The most distinctive residue of the site was a glutamate, set in a loop close to a valine and an isoleucine, so that one short stretch of surface offered both negative charge and apolar contact. It belonged to D,D-heptose 1,7-bisphosphate phosphatase from Gammaproteobacteria, the target of an 81-residue minibinder. Every structure and every binding outcome described here was computed, not measured.

The target sequence was: MAQSVPAIFLDRDGTINVDHGYVHEIDNFEFIDGVIDAMRQLKEMGFALVVVTNQSGIARGKFSEAQFETLTEWMDWSLADRGVDLDGIYYCPHHPQGTG

The starting binder sequence was: LSFEELKEFHRIAYNMYKAKEKEYKKKAKKDKKYQKDLDSARGPLSLLREIAKLIEKDEKAFMEAIEKFGREHMGMVYIDR

Predicted starting complex, target first:
Amino acid sequence: MAQSVPAIFLDRDGTINVDHGYVHEIDNFEFIDGVIDAMRQLKEMGFALVVVTNQSGIARGKFSEAQFETLTEWMDWSLADRGVDLDGIYYCPHHPQGTG
Amino acid sequence: LSFEELKEFHRIAYNMYKAKEKEYKKKAKKDKKYQKDLDSARGPLSLLREIAKLIEKDEKAFMEAIEKFGREHMGMVYIDR
């Protein structure tokens, strides 16, 4: 095993799931299946996978942080069932202005 | 990453963006709001096709280009254990 490993940072909306706008419920979360397969293959190569997402809908009052956390837990479990064990999930609840 | 591993990464990345393109092509036919997402898949695909031309031409240039792609489009970094 190498001393350093490559890590991939992926957006949730638009990459892992179809971006319908302010996706915050399980019923509205649509995986892009071919992307999940790619993520599994990266894990099999030894990559660390991290999901990063901007969730301005929380700051704009479209949904709560609790709803986001529930969806995120479900997503994490669903990916694990498909062989994708995420190494981290990070989000920004604020308006996207100035988010790095 | 070795040359062989970066070739595998390139293949996986290409397939990932093809999957995004396929999904958003279907959605954009039905609703133009998805056109931005379709375009966002096509740009990286074009870059990956250009990078592929280097595989048999210049191994070092390929490795540099695909690592740059990973950093710029997939947030790729190396982390210590």

The glutamate was Glu30 of the target, and its apolar neighbours were Val18 and Ile32. In the starting model, the binder's first helix ran past all three: its Lys27 formed a salt bridge with Glu30, while its Glu23 lay near the same residue with like charge. Elsewhere on that helix, the binder's Phe9, Ile12 and Met16 covered an apolar patch that included Ile8, Val35, Ala38, Leu42 and Phe47 of the target. The binder's second helix reached target His20 through Tyr34, and its C-terminal strand paired with target Val5 and Ala7 through backbone hydrogen bonds. Each design below altered the best binder so far, called the template, and its mutations were carried forward only if predicted binding improved.

The first design carried Met76Ala, in the loop before the binder's C-terminal strand. It was best thought of as a neutral mutation for predicted binding, and the template stayed as it was. Met76 had lain against target Ile8; the much smaller alanine made only marginal contact with Ala7 and Ile8. Binder Tyr78 picked up Ser4 and Val5 of the target, which may have offset the loss.

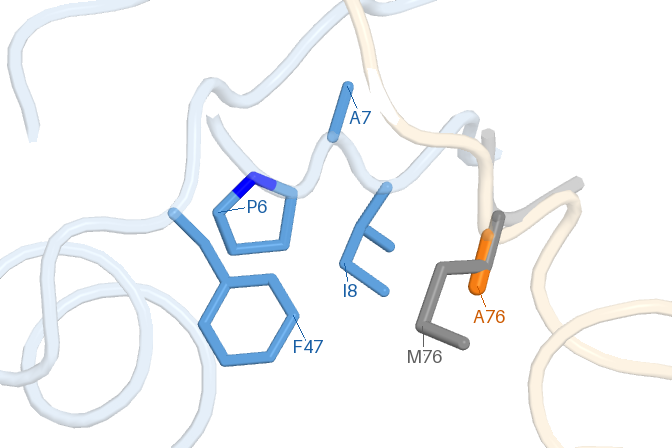
Close-up of Met76Ala, with the old side chain in gray, the new one in orange and target residues Pro6, Ala7, Ile8 and Phe47 in blue. In every panel, a dashed line is a polar contact in that particular model; the text counts only contacts that most of the models share.

The next design combined Glu8Arg and Lys20Glu, both on the first helix. The pair was predicted to leave affinity for the target as it was, and neither was kept. Arg8 held the contact of Glu8 with target Met45 and added a salt bridge to target Glu44, as opposite charges allow. Glu20 lost the hydrogen bond that Lys20 had made to target Thr15, but still touched Thr15 and reached Val35. Gains and losses may have balanced.

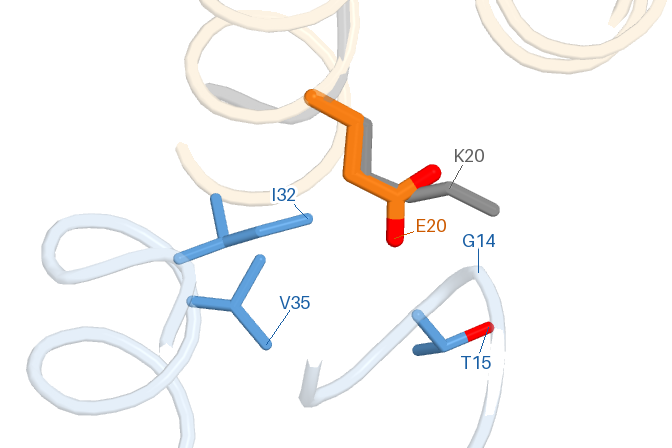
Close-up of Lys20Glu, with target residues Gly14, Thr15, Ile32 and Val35.

Glu8Gln, Lys20Arg and Asp80Leu were then tested together. Swapped into the template, the three mutations were not predicted to alter binding, and all were set aside. Gln8 kept the contact with target Met45. Arg20 spread over Thr15, Ile32 and Val35 of the target, and its side chain hydrogen-bonded to the backbone of Gly14. On the C-terminal strand, Leu80 settled against target Ser4, which Asp80 had scarcely reached. The contacts did not explain why these additions brought no predicted gain.

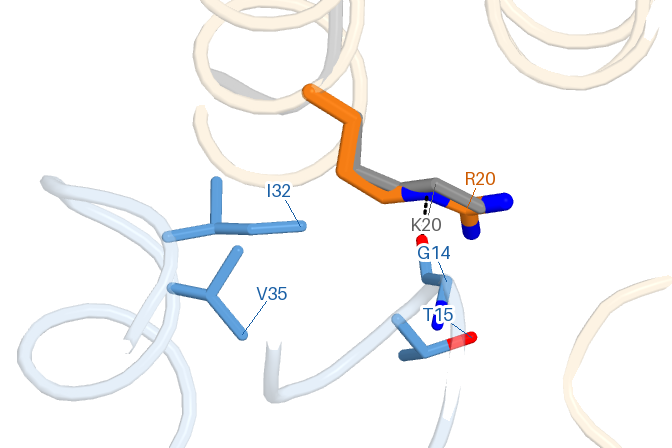
Close-up of Lys20Arg, with target residues Gly14, Thr15, Ile32 and Val35.

For the design with Tyr24Arg + Met76Ile + Asp80Glu, the predicted binding affinity declined, and the template was retained. Tyr24, on the first helix, had rested on Gly14, Val18 and Ile32 of the target, with side-chain hydrogen bonds to the backbone of Gly14 and Asp19. Arg24 kept no steady contact. Ile76 still covered target Ile8 and added Phe47, and Glu80 stayed peripheral, as Asp80 had been. The loss of the aromatic ring was the likeliest cause, although the mutations were not separated.

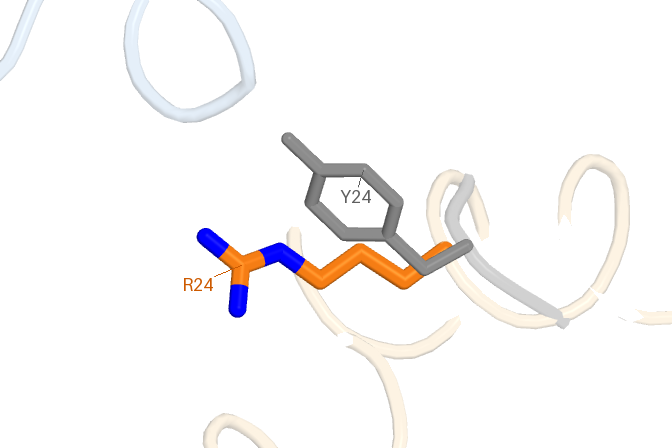
Close-up of Tyr24Arg, with the old binder laid onto the new pose; no target residue is close enough to be drawn.

Lys20Leu + Glu23Lys changed two neighbouring contact positions on the first helix. The pair was best thought of as an upgrade to predicted binding, and both mutations entered the template. Leu20 covered Thr15, Ile32 and Val35 of the target, where Lys20 had touched only Thr15. Lys23 replaced a like-charge approach to target Glu30 with a salt bridge, while keeping contact with Val18 and Ile32. Better charge matching and a more apolar surface probably both helped, but their shares could not be divided. In the new model, binder Arg81 also formed a salt bridge with target Asp87.

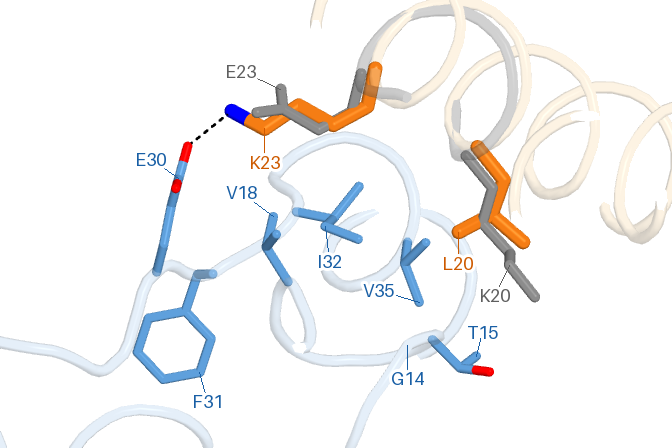
Close-up of Lys20Leu and Glu23Lys, with target residues Gly14, Thr15, Val18, Glu30, Phe31, Ile32 and Val35.

Val77Glu + Arg81Glu placed two acidic residues at the binder's C-terminal end. Together they were predicted to leave affinity for the target unchanged, so the template did not move. Glu77 kept the backbone hydrogen bond with target Ala7 and gained contact with target Phe9. Glu81 still lay against target Val5 but gave up the salt bridge with Asp87. That bridge therefore seemed dispensable, at least alongside Glu77.

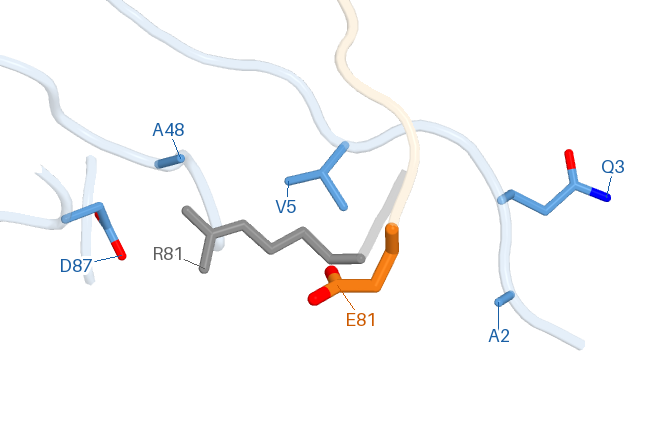
Close-up of Arg81Glu, with target residues Ala2, Gln3, Val5, Ala48 and Asp87.

The following design joined Tyr34Gln, Ile79Glu and Arg81Tyr. Swapped into the template, this combination was predicted to impair binding, and none of it was carried forward. Tyr34, on the second helix, had touched target Val18 and hydrogen-bonded to His20; Gln34 instead bonded to the backbone of Asp19. Ile79 had packed against Val5 and Ala7 of the target and paired with Val5 through its backbone, whereas Glu79 and Tyr81 held no steady contact. A charged side chain probably suited this apolar strand site poorly, though no single mutation could be blamed.

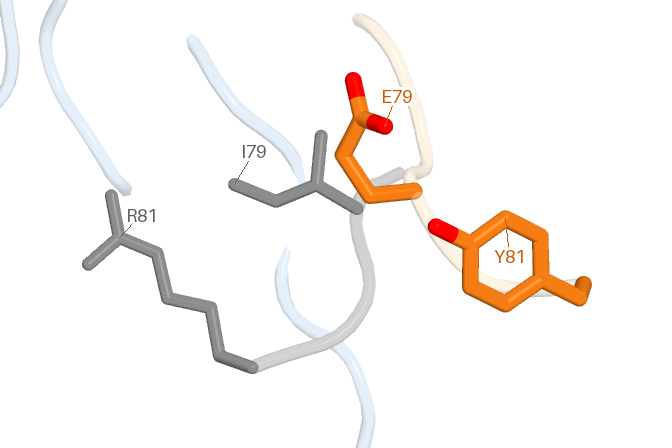
Close-up of Ile79Glu and Arg81Tyr, with the old binder laid onto the new pose; no target residue is close enough to be drawn.

For the design with Leu20Ile + Met76Phe, the predicted binding affinity held steady, and the template kept Leu20 and Met76. Ile20 touched the same target residues as Leu20: Thr15, Ile32 and Val35. Phe76 retained Pro6 and Ile8 of the target and extended to Phe47. The similar size and polarity of leucine and isoleucine fitted the unchanged prediction.

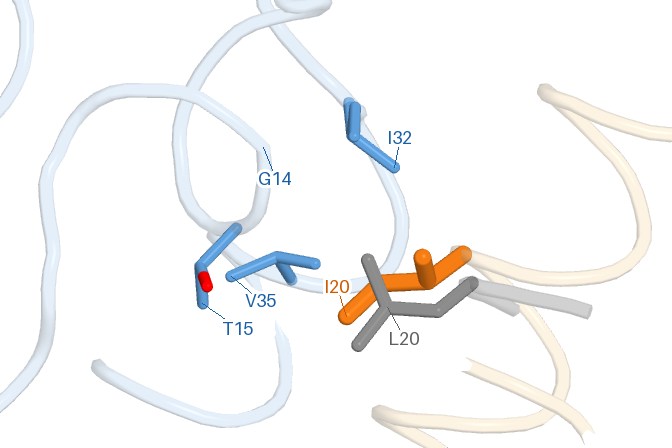
Close-up of Leu20Ile, with target residues Gly14, Thr15, Ile32 and Val35.

Lys23Arg was tested alone, exchanging one basic residue for another opposite target Glu30. It was best thought of as neutral for predicted binding, and Lys23 remained in the template. Arg23 kept the salt bridge with Glu30 and added a side-chain hydrogen bond to the backbone of target Phe31, but lost its contact with Val18. Retention of the positive charge probably mattered more than which basic residue supplied it.

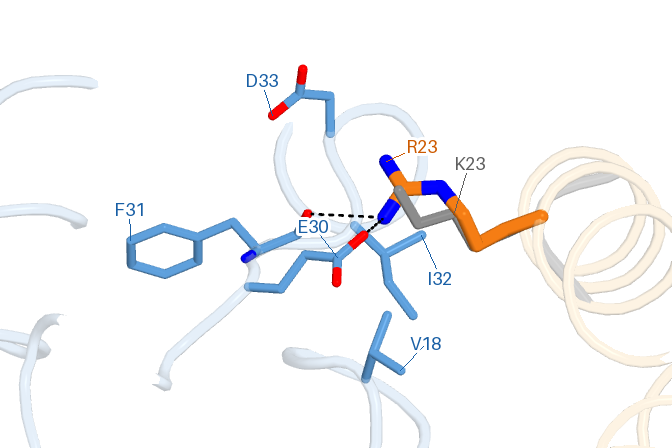
Close-up of Lys23Arg, with target residues Val18, Glu30, Phe31, Ile32 and Asp33.

Leu1Ile, Phe9Gln and Leu20Phe were introduced together. The combination was predicted to weaken affinity for the target by a wide margin, and the template was unchanged. In the template, Leu1 touched target Pro6, Phe9 filled the space beside Ile8, Leu42 and Phe47, and Leu20 covered Thr15, Ile32 and Val35. The variant gave no dependable bound model, so its new contacts could not be read. Placing polar glutamine in the apolar patch was a plausible contributor, but the three effects remained tangled.

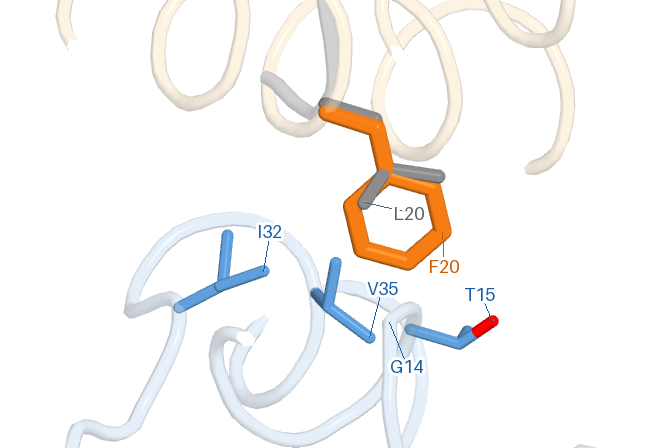
Close-up of Leu20Phe, with the variant laid onto the earlier design's pose and target residues Gly14, Thr15, Ile32 and Val35.

Met74Phe altered the third helix of the binder. Swapped into the template, it was not predicted to change binding, and Met74 was kept. Phe74 retained both the contact with target Ile8 and the backbone hydrogen bond with target Phe9, and it added Leu10. In exchange, the binder's own Phe9 lost its contact with Ile8. One apolar contact appeared to have been traded for another.

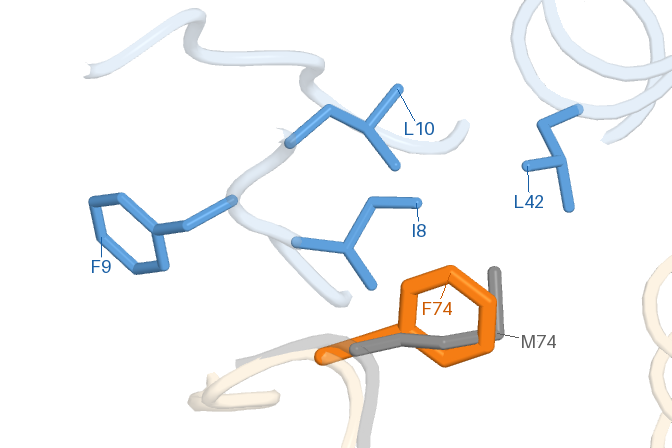
Close-up of Met74Phe, with target residues Ile8, Phe9, Leu10 and Leu42.

For the design with Asp31Lys + Asp37Tyr + Ile66Met, the predicted binding affinity improved, and all three mutations entered the template. Asp37, on the second helix, had made only marginal contact with target Gly14. Tyr37 lay against Gly14 and Asp19 and hydrogen-bonded to Asp19. Positions 31 and 66 had no steady target contact before or after. The new aromatic contact offered the most direct explanation, but contributions from the other two could not be excluded.

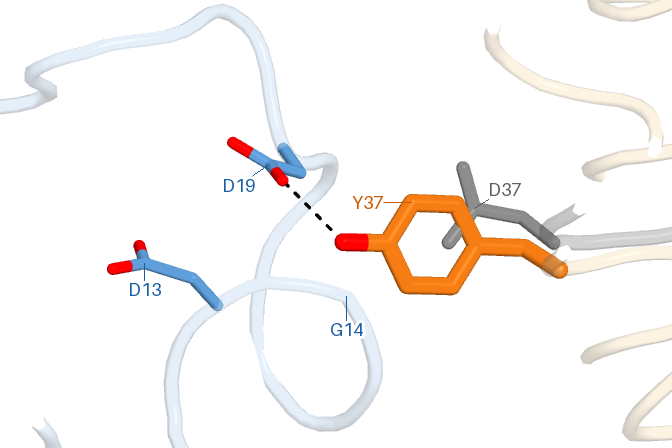
Close-up of Asp37Tyr, with target residues Asp13, Gly14 and Asp19.

Glu8Asp + Ala19Arg + Tyr37Ile came next. The combination was best thought of as a severe downgrade to predicted binding, and the template stood. Glu8 had touched target Met45, the small Ala19 had fitted against Gly34, and Tyr37 had held Gly14 and Asp19. No reliable complex was modelled for the variant. Arginine's bulk at position 19 and the loss of the tyrosine were both possible causes, but neither was isolated.

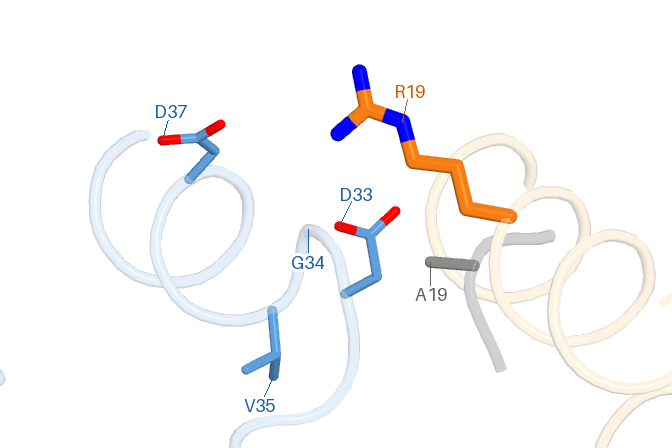
Close-up of Ala19Arg, with target residues Asp33, Gly34, Val35 and Asp37.

Arg11Ala and Ile12Phe were adjacent mutations on the first helix. They were predicted to weaken affinity for the target greatly, and neither was adopted. Arg11 had only grazed target Gln41, whereas Ile12 had been buried among Ala38, Gln41, Leu42 and Met45. The variant's binding pose was too uncertain to interpret. Phenylalanine may have been too large for the space occupied by isoleucine.

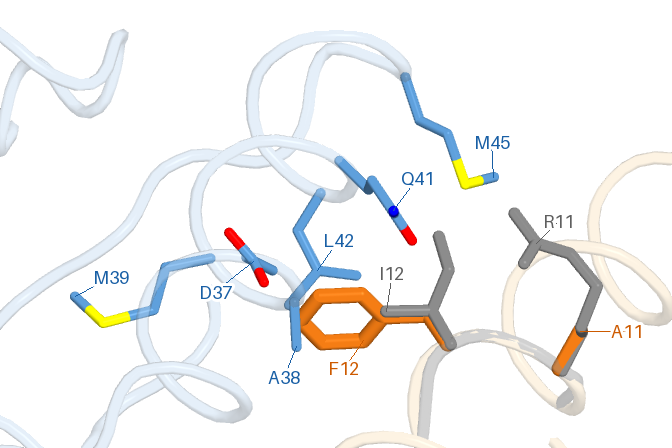
Close-up of Arg11Ala and Ile12Phe, with the variant laid onto the earlier design's pose and target residues Asp37, Ala38, Met39, Gln41, Leu42 and Met45.

Phe9Leu, Arg11Lys and Ile79Asp were combined next. Swapped into the template, they were predicted to impair binding badly, and all three were dropped. Leu9 kept target Phe47 but lost Ile8 and Leu42. Lys11 made no steady contact. Asp79 exchanged the packing on Val5 and Ala7, and the backbone pairing with Val5, for a hydrogen bond to Ser4. Lost apolar contact at positions 9 and 79 probably contributed, in proportions that stayed unknown.

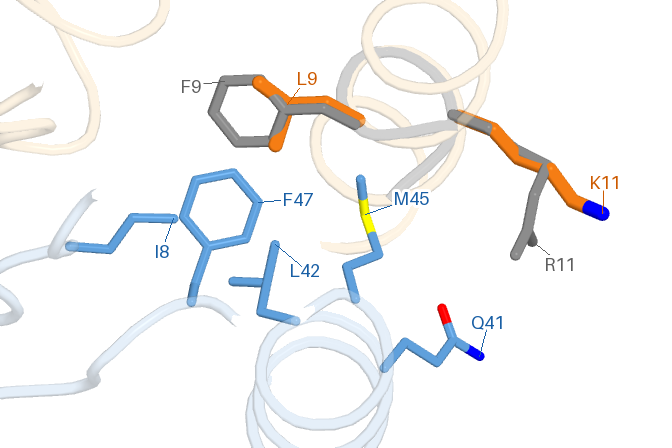
Close-up of Phe9Leu and Arg11Lys, with target residues Ile8, Gln41, Leu42, Met45 and Phe47.

For the design with Ile12Phe + Tyr34Leu + Ile79Asn, the predicted binding affinity declined sharply, and the template was left alone. These positions had supplied the contact with Ala38, Gln41, Leu42 and Met45, the second helix's hold on Val18 and Asp19, and the strand pairing with Val5, respectively. No trustworthy pose emerged to show what replaced them. Polar asparagine was a doubtful match for the apolar strand site, but the loss could not be assigned to one mutation.

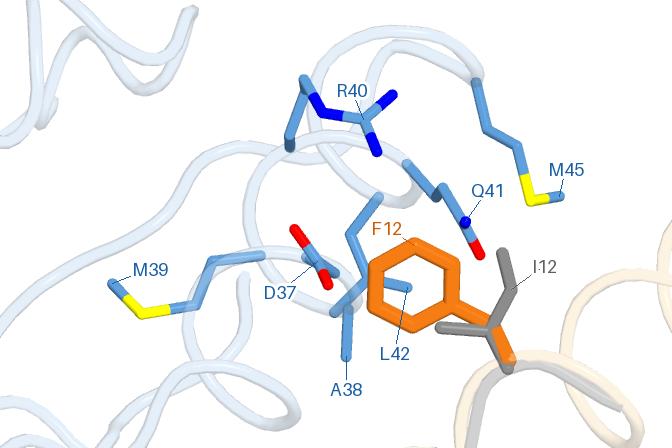
Close-up of Ile12Phe, with the variant laid onto the earlier design's pose and target residues Asp37, Ala38, Met39, Arg40, Gln41, Leu42 and Met45.

Tyr24Phe + Lys36Tyr + Val77Glu spanned the first two helices and the C-terminal strand. The set was best thought of as neutral for predicted binding, and the template was not altered. Phe24 lost the side-chain hydrogen bond to the backbone of target Gly14, but lay on Gly14, Val18 and Ile32. Position 36 made no steady contact with either residue, and Glu77 again kept its backbone bond to Ala7 while touching target Phe9. The aromatic ring at position 24 therefore seemed to matter more than its hydroxyl.

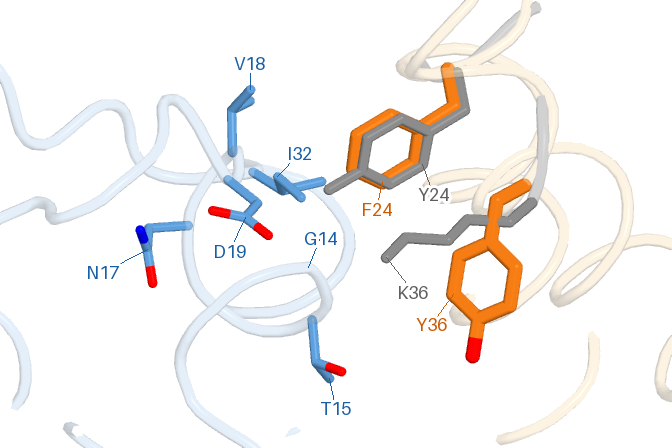
Close-up of Tyr24Phe and Lys36Tyr, with target residues Gly14, Thr15, Asn17, Val18, Asp19 and Ile32.

Leu1Met changed the first residue of the binder, in the loop before the first helix. This single mutation was predicted to improve affinity for the target, and it entered the template. Leu1 had touched only target Pro6, whereas Met1 covered both Pro6 and Phe47. The longer apolar side chain probably accounted for the wider contact.

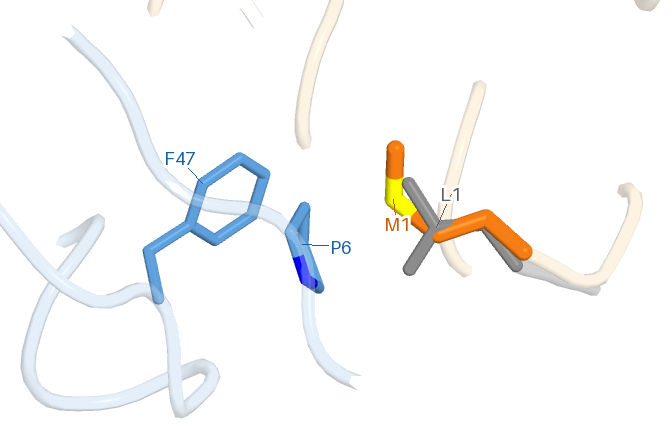
Close-up of Leu1Met, with target residues Pro6 and Phe47.

The best design overall was thus the starting binder with Leu1Met, Lys20Leu, Glu23Lys, Asp31Lys, Asp37Tyr and Ile66Met, and it was predicted to bind far better than the start.

The final binder sequence was: MSFEELKEFHRIAYNMYKALEKKYKKKAKKKKKYQKYLDSARGPLSLLREIAKLIEKDEKAFMEAMEKFGREHMGMVYIDR

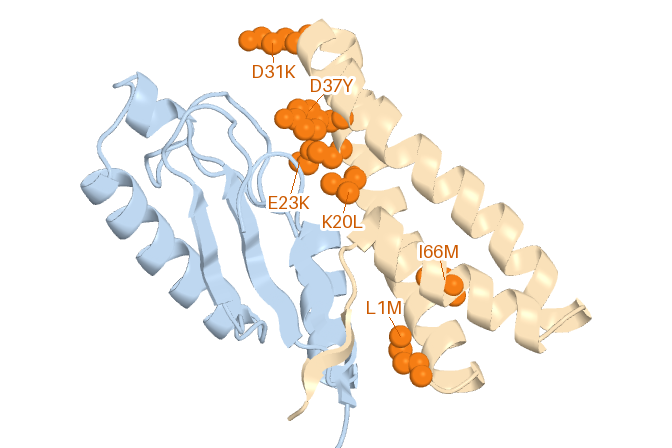
The whole final complex, with the target in pale blue, the binder in pale orange and the side chains that differ from the start as orange spheres.

Taken together, the predictions favored a binder that matched each part of this target with a different chemistry. Opposite Glu30 they favored a basic residue at position 23, where lysine and arginine were equivalent. Beside it, position 20 suited leucine or isoleucine over Thr15, Ile32 and Val35, although leucine's benefit was never separated from that of Lys23. Position 24 called for an aromatic ring, and arginine there was best avoided. Tyrosine at position 37 was favored for reaching Gly14 and Asp19, with the reservation that it arrived with two other mutations.

The apolar patch favored phenylalanine at position 9, isoleucine at position 12 and methionine at position 1, the last supported by a mutation tested alone. Polar or smaller residues at position 9 and phenylalanine at position 12 appeared only in combinations that were predicted to fail badly. On the strand, isoleucine at position 79 was the safest choice, since acidic or amide replacements occurred only in losing combinations. The same caution applied to replacing Tyr34 or enlarging Ala19. Positions 74 and 76 were more forgiving: phenylalanine was tolerated at both, and alanine at 76. Position 77 also accepted glutamate, perhaps because its main contact ran through the backbone.